The target is prophage pi2 protein 38: MKLSDLVDILSQANLPIAYRAFETGHVPQTPYLIYFESHPDIKRADDEQKYQIKSVTVELIFERKDEDLEETLEELLSKHQLVFEVSEESYIPTERLSVKPYTVYLY

The starting design is a 70-residue minibinder: QRYLSFNEGLVVVYRFREEGLSAEEIIEKLDRYSPERVERMVERVDEMSEEEVERLYAVFPNIFEEFVAQ

A model of the two together, with the target as the first chain:
């Protein structure tokens, strides 16, 4: 699966999407998505299948927690057979924004 | 107590289905989640291919044991 295929899937969430960041002065209202390629990750621990898997970090950027939106996004990814992990949410004090990070694996 | 992502929930639900639990029994096991969300997890689990299951296990090898141990 290519990065462009993932972006096409993400677009079905009907949120603004940008690679890495929106341009200064053009940042949309939250919530929105940003994505960028992550460092390759090795998820298999056995010797016969040790290999790097391409992964994409997808960040849900929000001001207010919206569990229904998160469920929609996660189920959209699952519907397209995408395997993903969720890391701990973080807060950006200077922007007053929260981030829910997904690592999406491209096989 | 950590709230499971949808993918993590799929692994837990898959393991309960392998033990022979019904959807209703799984809803009771995952009582912190809405019955509707758990039903969607069961539905997805019943559709998953063997390859998709293997990929989920590779990412979440311990999630079921962590869930039942809490």
């Amino acid at each position: 699966m290519k990065l462009s295929d993932l972006v096409d899937i993400l677009s079905q969430a009907n949120l603004p999407i940008a690679y890495r960041a929106f341009e200064t002065g053009h940042v949309p209202q939250t919530p929105y998505l940003i994505y960028f390629e992550s460092h390759p990750d090795i998820k298999r621990a056995d010797d016969e299948q040790k290999y790097q898997i391409k992964s994409v970090t997808v960040e849900l950027i929000f001001e207010r927690k919206d569990e229904d939106l998160e469920e929609t996004l996660e189920e959209l990814l699952s519907k397209h057979q995408l395997v993903f992990e969720v890391s701990e949410e973080s807060y950006i004090p200077t922007e007053r924004l929260s981030v829910k990070p997904y690592t999406v694996y491209l096989y | 107590q950590r709230y499971l992502s949808f993918n993590e929930g799929l692994v837990v639900v898959y393991r309960f289905r392998e033990e022979g639990l019904s959807a209703e029994e799984i809803i009771e096991k995952l009582d912190r989640y809405s019955p509707e969300r758990v039903e969607r997890m069961v539905e997805r689990v019943d559709e998953m291919s063997e390859e998709e299951v293997e990929r989920l296990y590779a990412v979440f090898p311990n999630i079921f044991e962590e869930f039942v141990a809490q």

The site has two halves. A target helix presents the acidic E67, E71, E74 and E75, followed by S78. The chain then loops through Q81, L82 and V83 into a strand carrying F84, E85 and V86, with Y105 and Y107 nearby, making a more hydrophobic surface. The binder meets the acidic half with F6 of helix 1 and the arginines of helix 3, while helix 4 lies across the other half. Structures and outcomes alike are computational predictions, unconfirmed by experiment.

The first design makes the mutation Y3R in the loop before helix 1, and predicted affinity is higher. The tyrosine only grazes target E71, whereas the arginine forms a salt bridge with it, so a positive charge probably suits this acidic helix. The design becomes the running best.

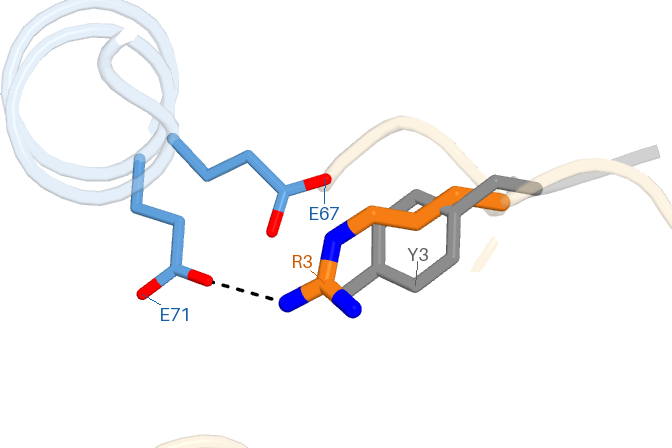
Y3R beside target E67 and E71, with the old side chain gray, the new one orange and target residues blue. Each close-up shows one of several predicted models, with close polar atoms joined by dashes; the text goes by what most predictions agree on, which may be fewer bonds.

Adding S5N, N7Q and E52F improves the modelled interface. Binder N5 settles against target V86. Where N7 simply rests on target F84, the longer glutamine hydrogen bonds to S78 and the backbone of L82 and F84, and also touches V83. On helix 4, F52 keeps the glutamate's contact with target Q81 and adds the hydrophobic V83. Binder R37 loses salt bridges to target E74 and E75, while S49 gains a hydrogen bond to target Q81. All three mutations are carried forward, their separate shares unknown.

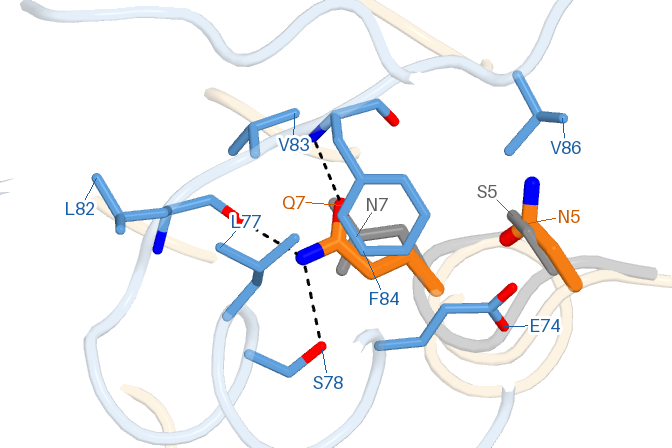
N7Q and S5N with target S78, L82, V83, F84 and V86.

F6H, E19Q and V59I together score below the running best. H6 gains a hydrogen bond to target E71 but gives up the phenylalanine's packing against S78. Binder position 19 makes no lasting contact either way, and I59 meets the same target residues as the valine: V83, E85 and Y105. The contacts do not explain the drop.

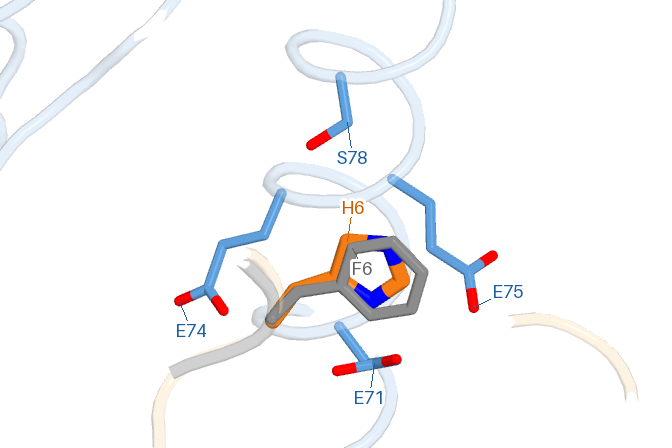
F6H with target E71, E74, E75 and S78.

Pairing F6H with R44G gives higher predicted affinity. The histidine again hydrogen bonds to target E71 and keeps the backbone hydrogen bond to E74, placing a polar ring among carboxylates. Glycine removes the contact of R44 with target K79. Elsewhere, binder R3 now lies against target E67, and R40 loses a salt bridge to target E71. Both mutations join the running best.

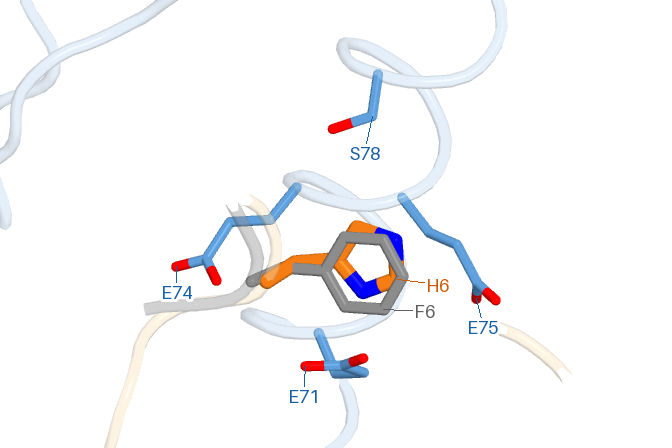
F6H facing target E71, E74, E75 and S78.

With F52E and V53I, both on helix 4, the modelled interface deteriorates sharply, and the binder can no longer be placed reliably. Binder F52 had covered target Q81 and V83, while binder V53 had no stable contact, which makes the lost ring the likelier cause.

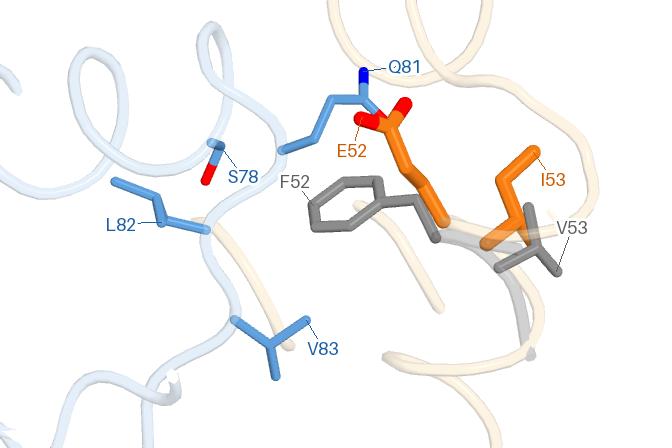
F52E and V53I laid onto the earlier design's pose, near target S78, Q81, L82 and V83.

Reverting three positions with N5S, Q7N and F52E scores far below the running best. No dependable binding position emerges. The design gives up the glutamine that reaches the target backbone and the ring over target V83, and the other accepted mutations evidently cannot make up for the reversions.

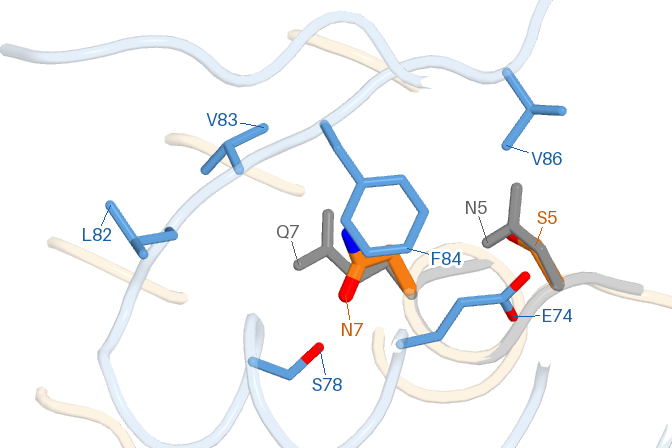
Q7N and N5S superimposed on the earlier design's pose, with target S78, L82, F84 and V86.

M48N, in the loop before helix 4, makes predicted affinity much lower and leaves the binder's placement uncertain. The methionine has no steady contact with the target, so the interface offers no explanation. It may support the binder's own fold in a way that a short polar side chain cannot.

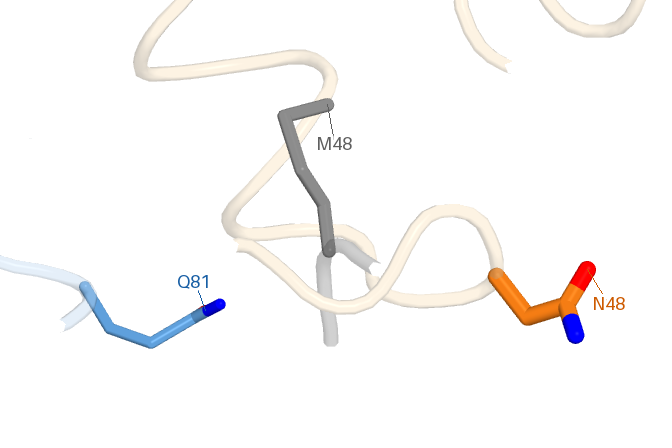
M48N laid onto the earlier design's pose, with target Q81.

The charge reversal R40E on helix 3 scores far below the running best. A salt bridge to target E75 gives way to two carboxylates close together, and binder R3 also loses its packing against target E67. Repulsion from the acidic helix is the natural reading.

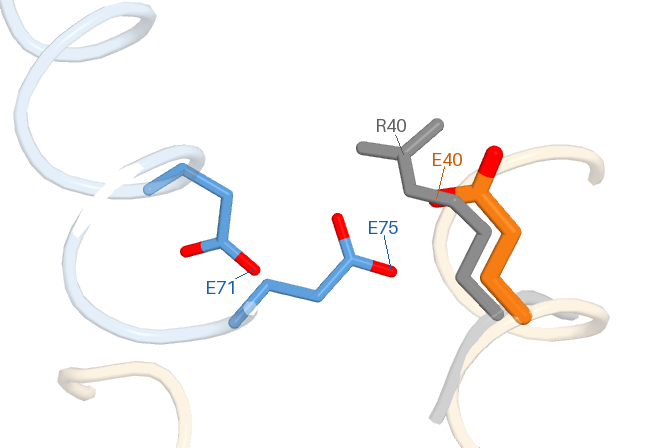
R40E opposite target E71 and E75.

With F52E alone, predicted affinity is much lower, and the binder finds no convincing position. This mutation is therefore enough to reproduce the collapse of both combinations that contained it. An aromatic ring presumably shelters target V83 and the side of Q81, where a carboxylate would be costly to bury.

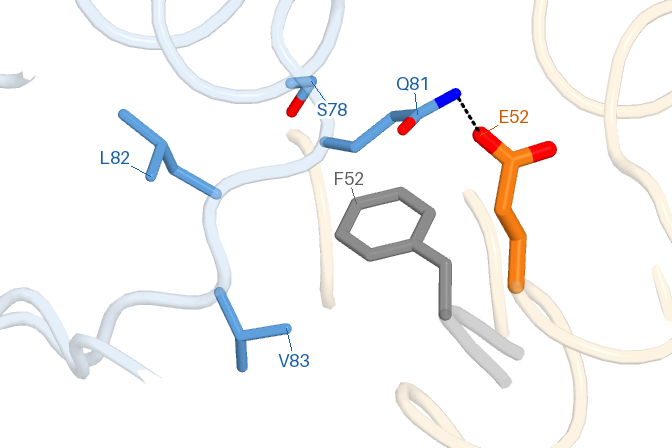
F52E with target S78, Q81, L82 and V83.

Restoring phenylalanine through H6F makes the modelled interface deteriorate. Packing against target S78 returns, as does the salt bridge from binder R40 to target E71, but the histidine's hydrogen bond to E71 is gone. This isolates a preference for histidine, probably for its polarity. It also suggests that the earlier drop with F6H came from E19Q or V59I, or depended on R44 still being present.

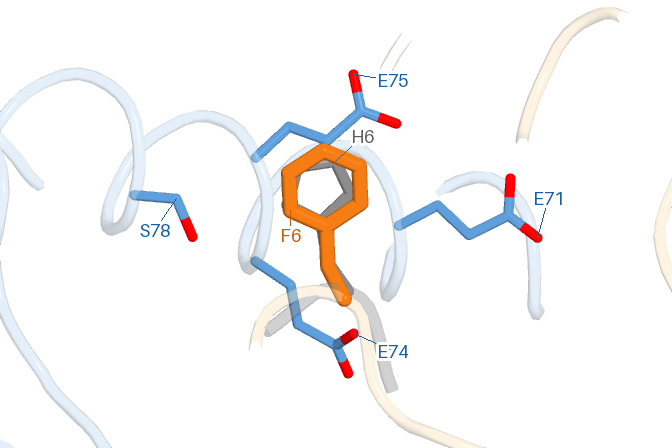
H6F beside target E71, E74, E75 and S78.

The design with R55F and F60P scores far below the running best. Binder F55 spreads over target I53, V83, Y105 and Y107, where the arginine met only Y107, and position 60 merely brushes the target strand before and after. The broader packing does not account for the result. Proline might distort the end of helix 4, or the arginine itself may matter.

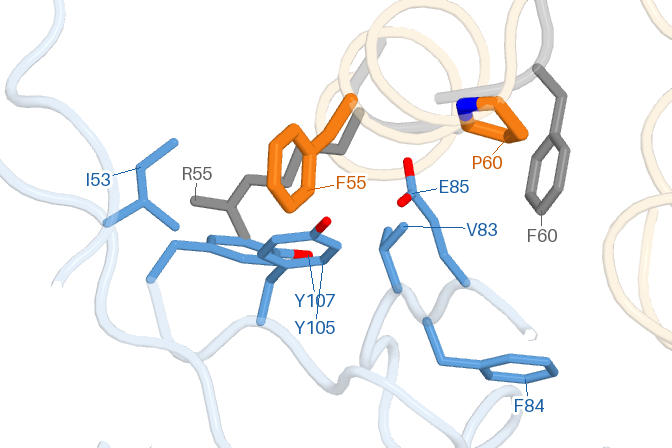
R55F and F60P with target I53, V83, F84, E85, Y105 and Y107.

Combining Q7E, R37E and F52H gives much lower predicted affinity, with no trustworthy arrangement of the complex. Each mutation is suspect. Binder E7 lacks the amide that donates hydrogen bonds, E37 puts an acid where arginine paired with target E71, and H52 offers target V83 a smaller, more polar ring.

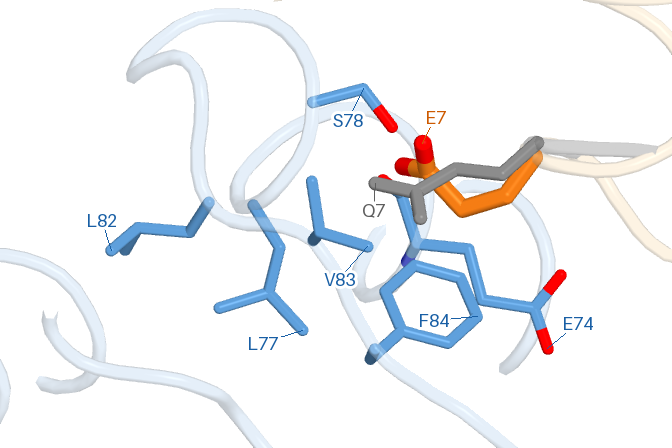
Q7E laid onto the earlier design's pose, among target S78, L82, V83 and F84.

Under N5R, Q7N and R55L, the modelled interface deteriorates severely, and the docking is too uncertain to read new contacts. Binder N5 had rested on target F84, and R55 on target Y107. Asparagine at position 7 may be too short to make all the glutamine's hydrogen bonds, though its effect is not separated here.

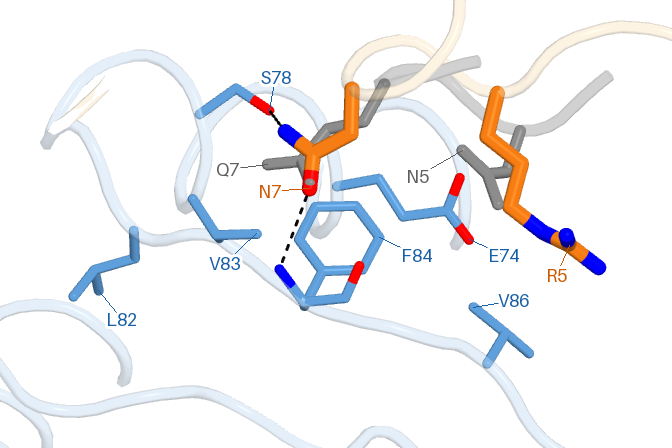
Q7N and N5R with target S78, L82, V83, F84 and V86.

R3V with R55L scores far below the running best. Valine loses the arginine's salt bridge to target E67 and makes no lasting contact in its place. Binder L55 keeps target Y107 and adds V83, while the hydrogen bond from binder S49 to target Q81 disappears. Both mutations remove a positive charge from a binder facing an acidic target, and either could be responsible.

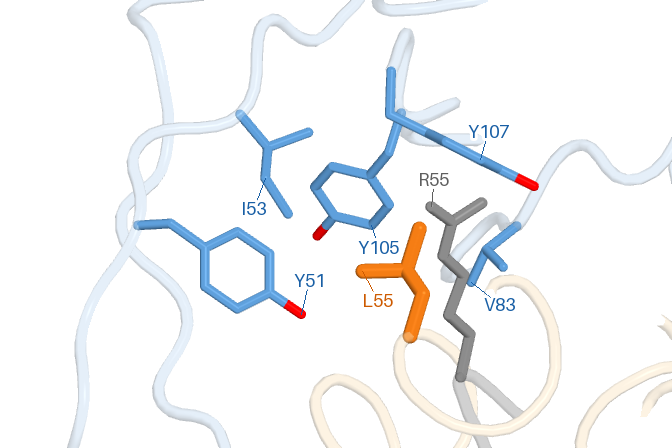
R55L near target Y51, I53, V83, Y105 and Y107.

For N5Y and Q7L, predicted affinity is much lower. Binder Y5 lies against target V86 instead of F84. Leucine retains the packing on target V83 and F84, but its side chain cannot hydrogen bond to S78 or the backbone. Binder H6 also trades its bonds to target E71 and E74 for one to S78. Packing alone seems insufficient at position 7, although the tyrosine may share the blame.

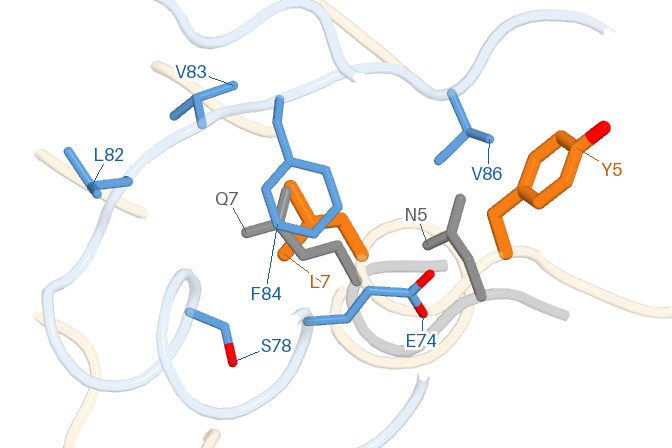
Q7L and N5Y with target E74, S78, V83, F84 and V86.

M41Y on helix 3 scores about level with the running best and is not kept. Both side chains only skim target E71, and an added contact between binder F52 and target S78 brings no evident benefit. The position appears peripheral enough to accept a ring.

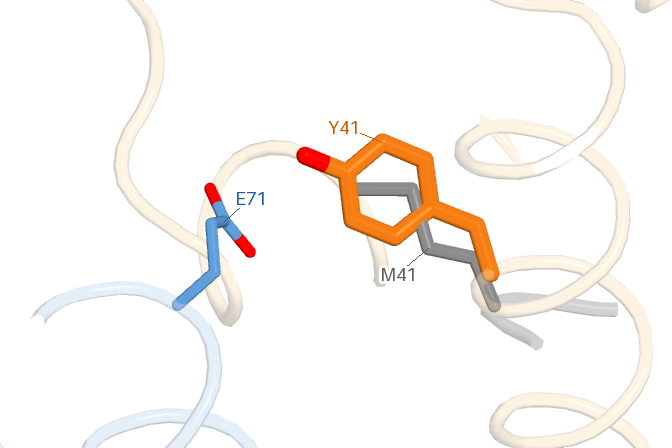
M41Y beside target E71.

With Q7W, R37N and L56F, the modelled interface deteriorates greatly, leaving no well-defined binding mode. Tryptophan and phenylalanine may crowd target V83, which binder Q7 and L56 both touched, and asparagine cannot replace the salt bridge from R37 to target E71. These effects cannot be told apart.

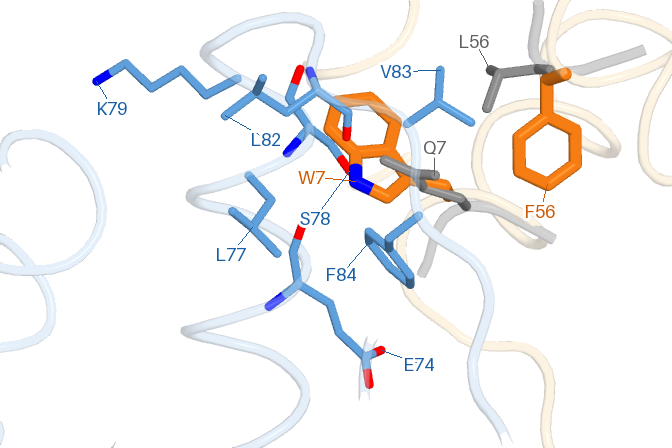
Q7W and L56F superimposed on the earlier design's pose, with target S78, L82, V83 and F84.

S49D and F60L leave predicted affinity essentially unchanged, and neither is adopted. Binder D49 loses the serine's hydrogen bond to target Q81, L60 loses a glancing contact with target F84, and H6 no longer hydrogen bonds to target E71. These contacts seem dispensable here, so the E71 bond may be only part of histidine's advantage.

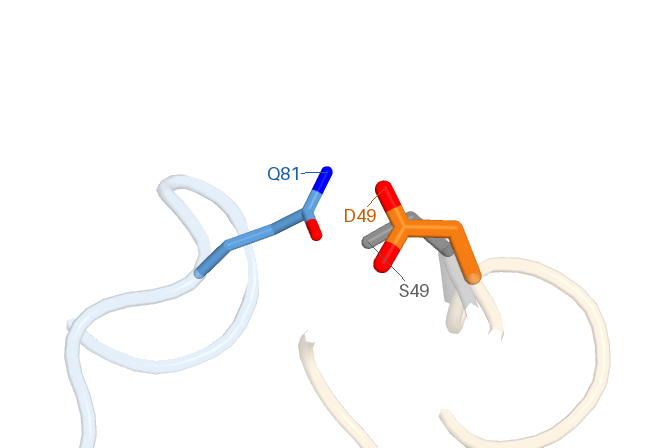
S49D beside target Q81.

The best design overall carries Y3R, S5N, F6H, N7Q, R44G and E52F. It scores far above the start, and its interface is predicted with confidence: QRRLNHQEGLVVVYRFREEGLSAEEIIEKLDRYSPERVERMVEGVDEMSEEFVERLYAVFPNIFEEFVAQ

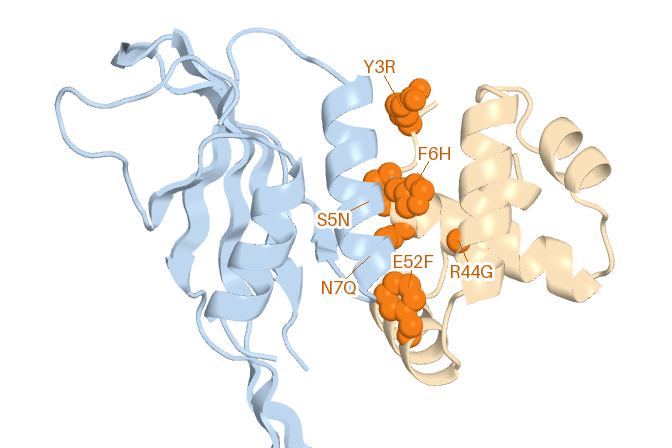
The final complex, with the target pale blue, the binder pale orange and side chains that differ from the start as orange spheres.

The predictions favor a binder that meets the acidic helix with positive and polar side chains: arginines at 3, 37 and 40 for target E67, E71 and E75 respectively, and histidine rather than phenylalanine at 6. In the middle they favor glutamine at 7, whose amide reaches target S78 and the backbone of L82 and F84, although this position is only ever changed alongside others. On the hydrophobic half they favor binder F52, L56 and V59 gathered around target V83, with R55 against target Y107. Single mutations give the firmest support to binder R3, H6, R40 and F52, and to M48, which matters without steadily touching the target.

Binder positions 41, 49 and 60 tolerate at least some change. The predictions argue against acids at 40 or 52 and asparagine at 48 and, less cleanly, against replacing Q7 or trading R55 for extra hydrophobic contact.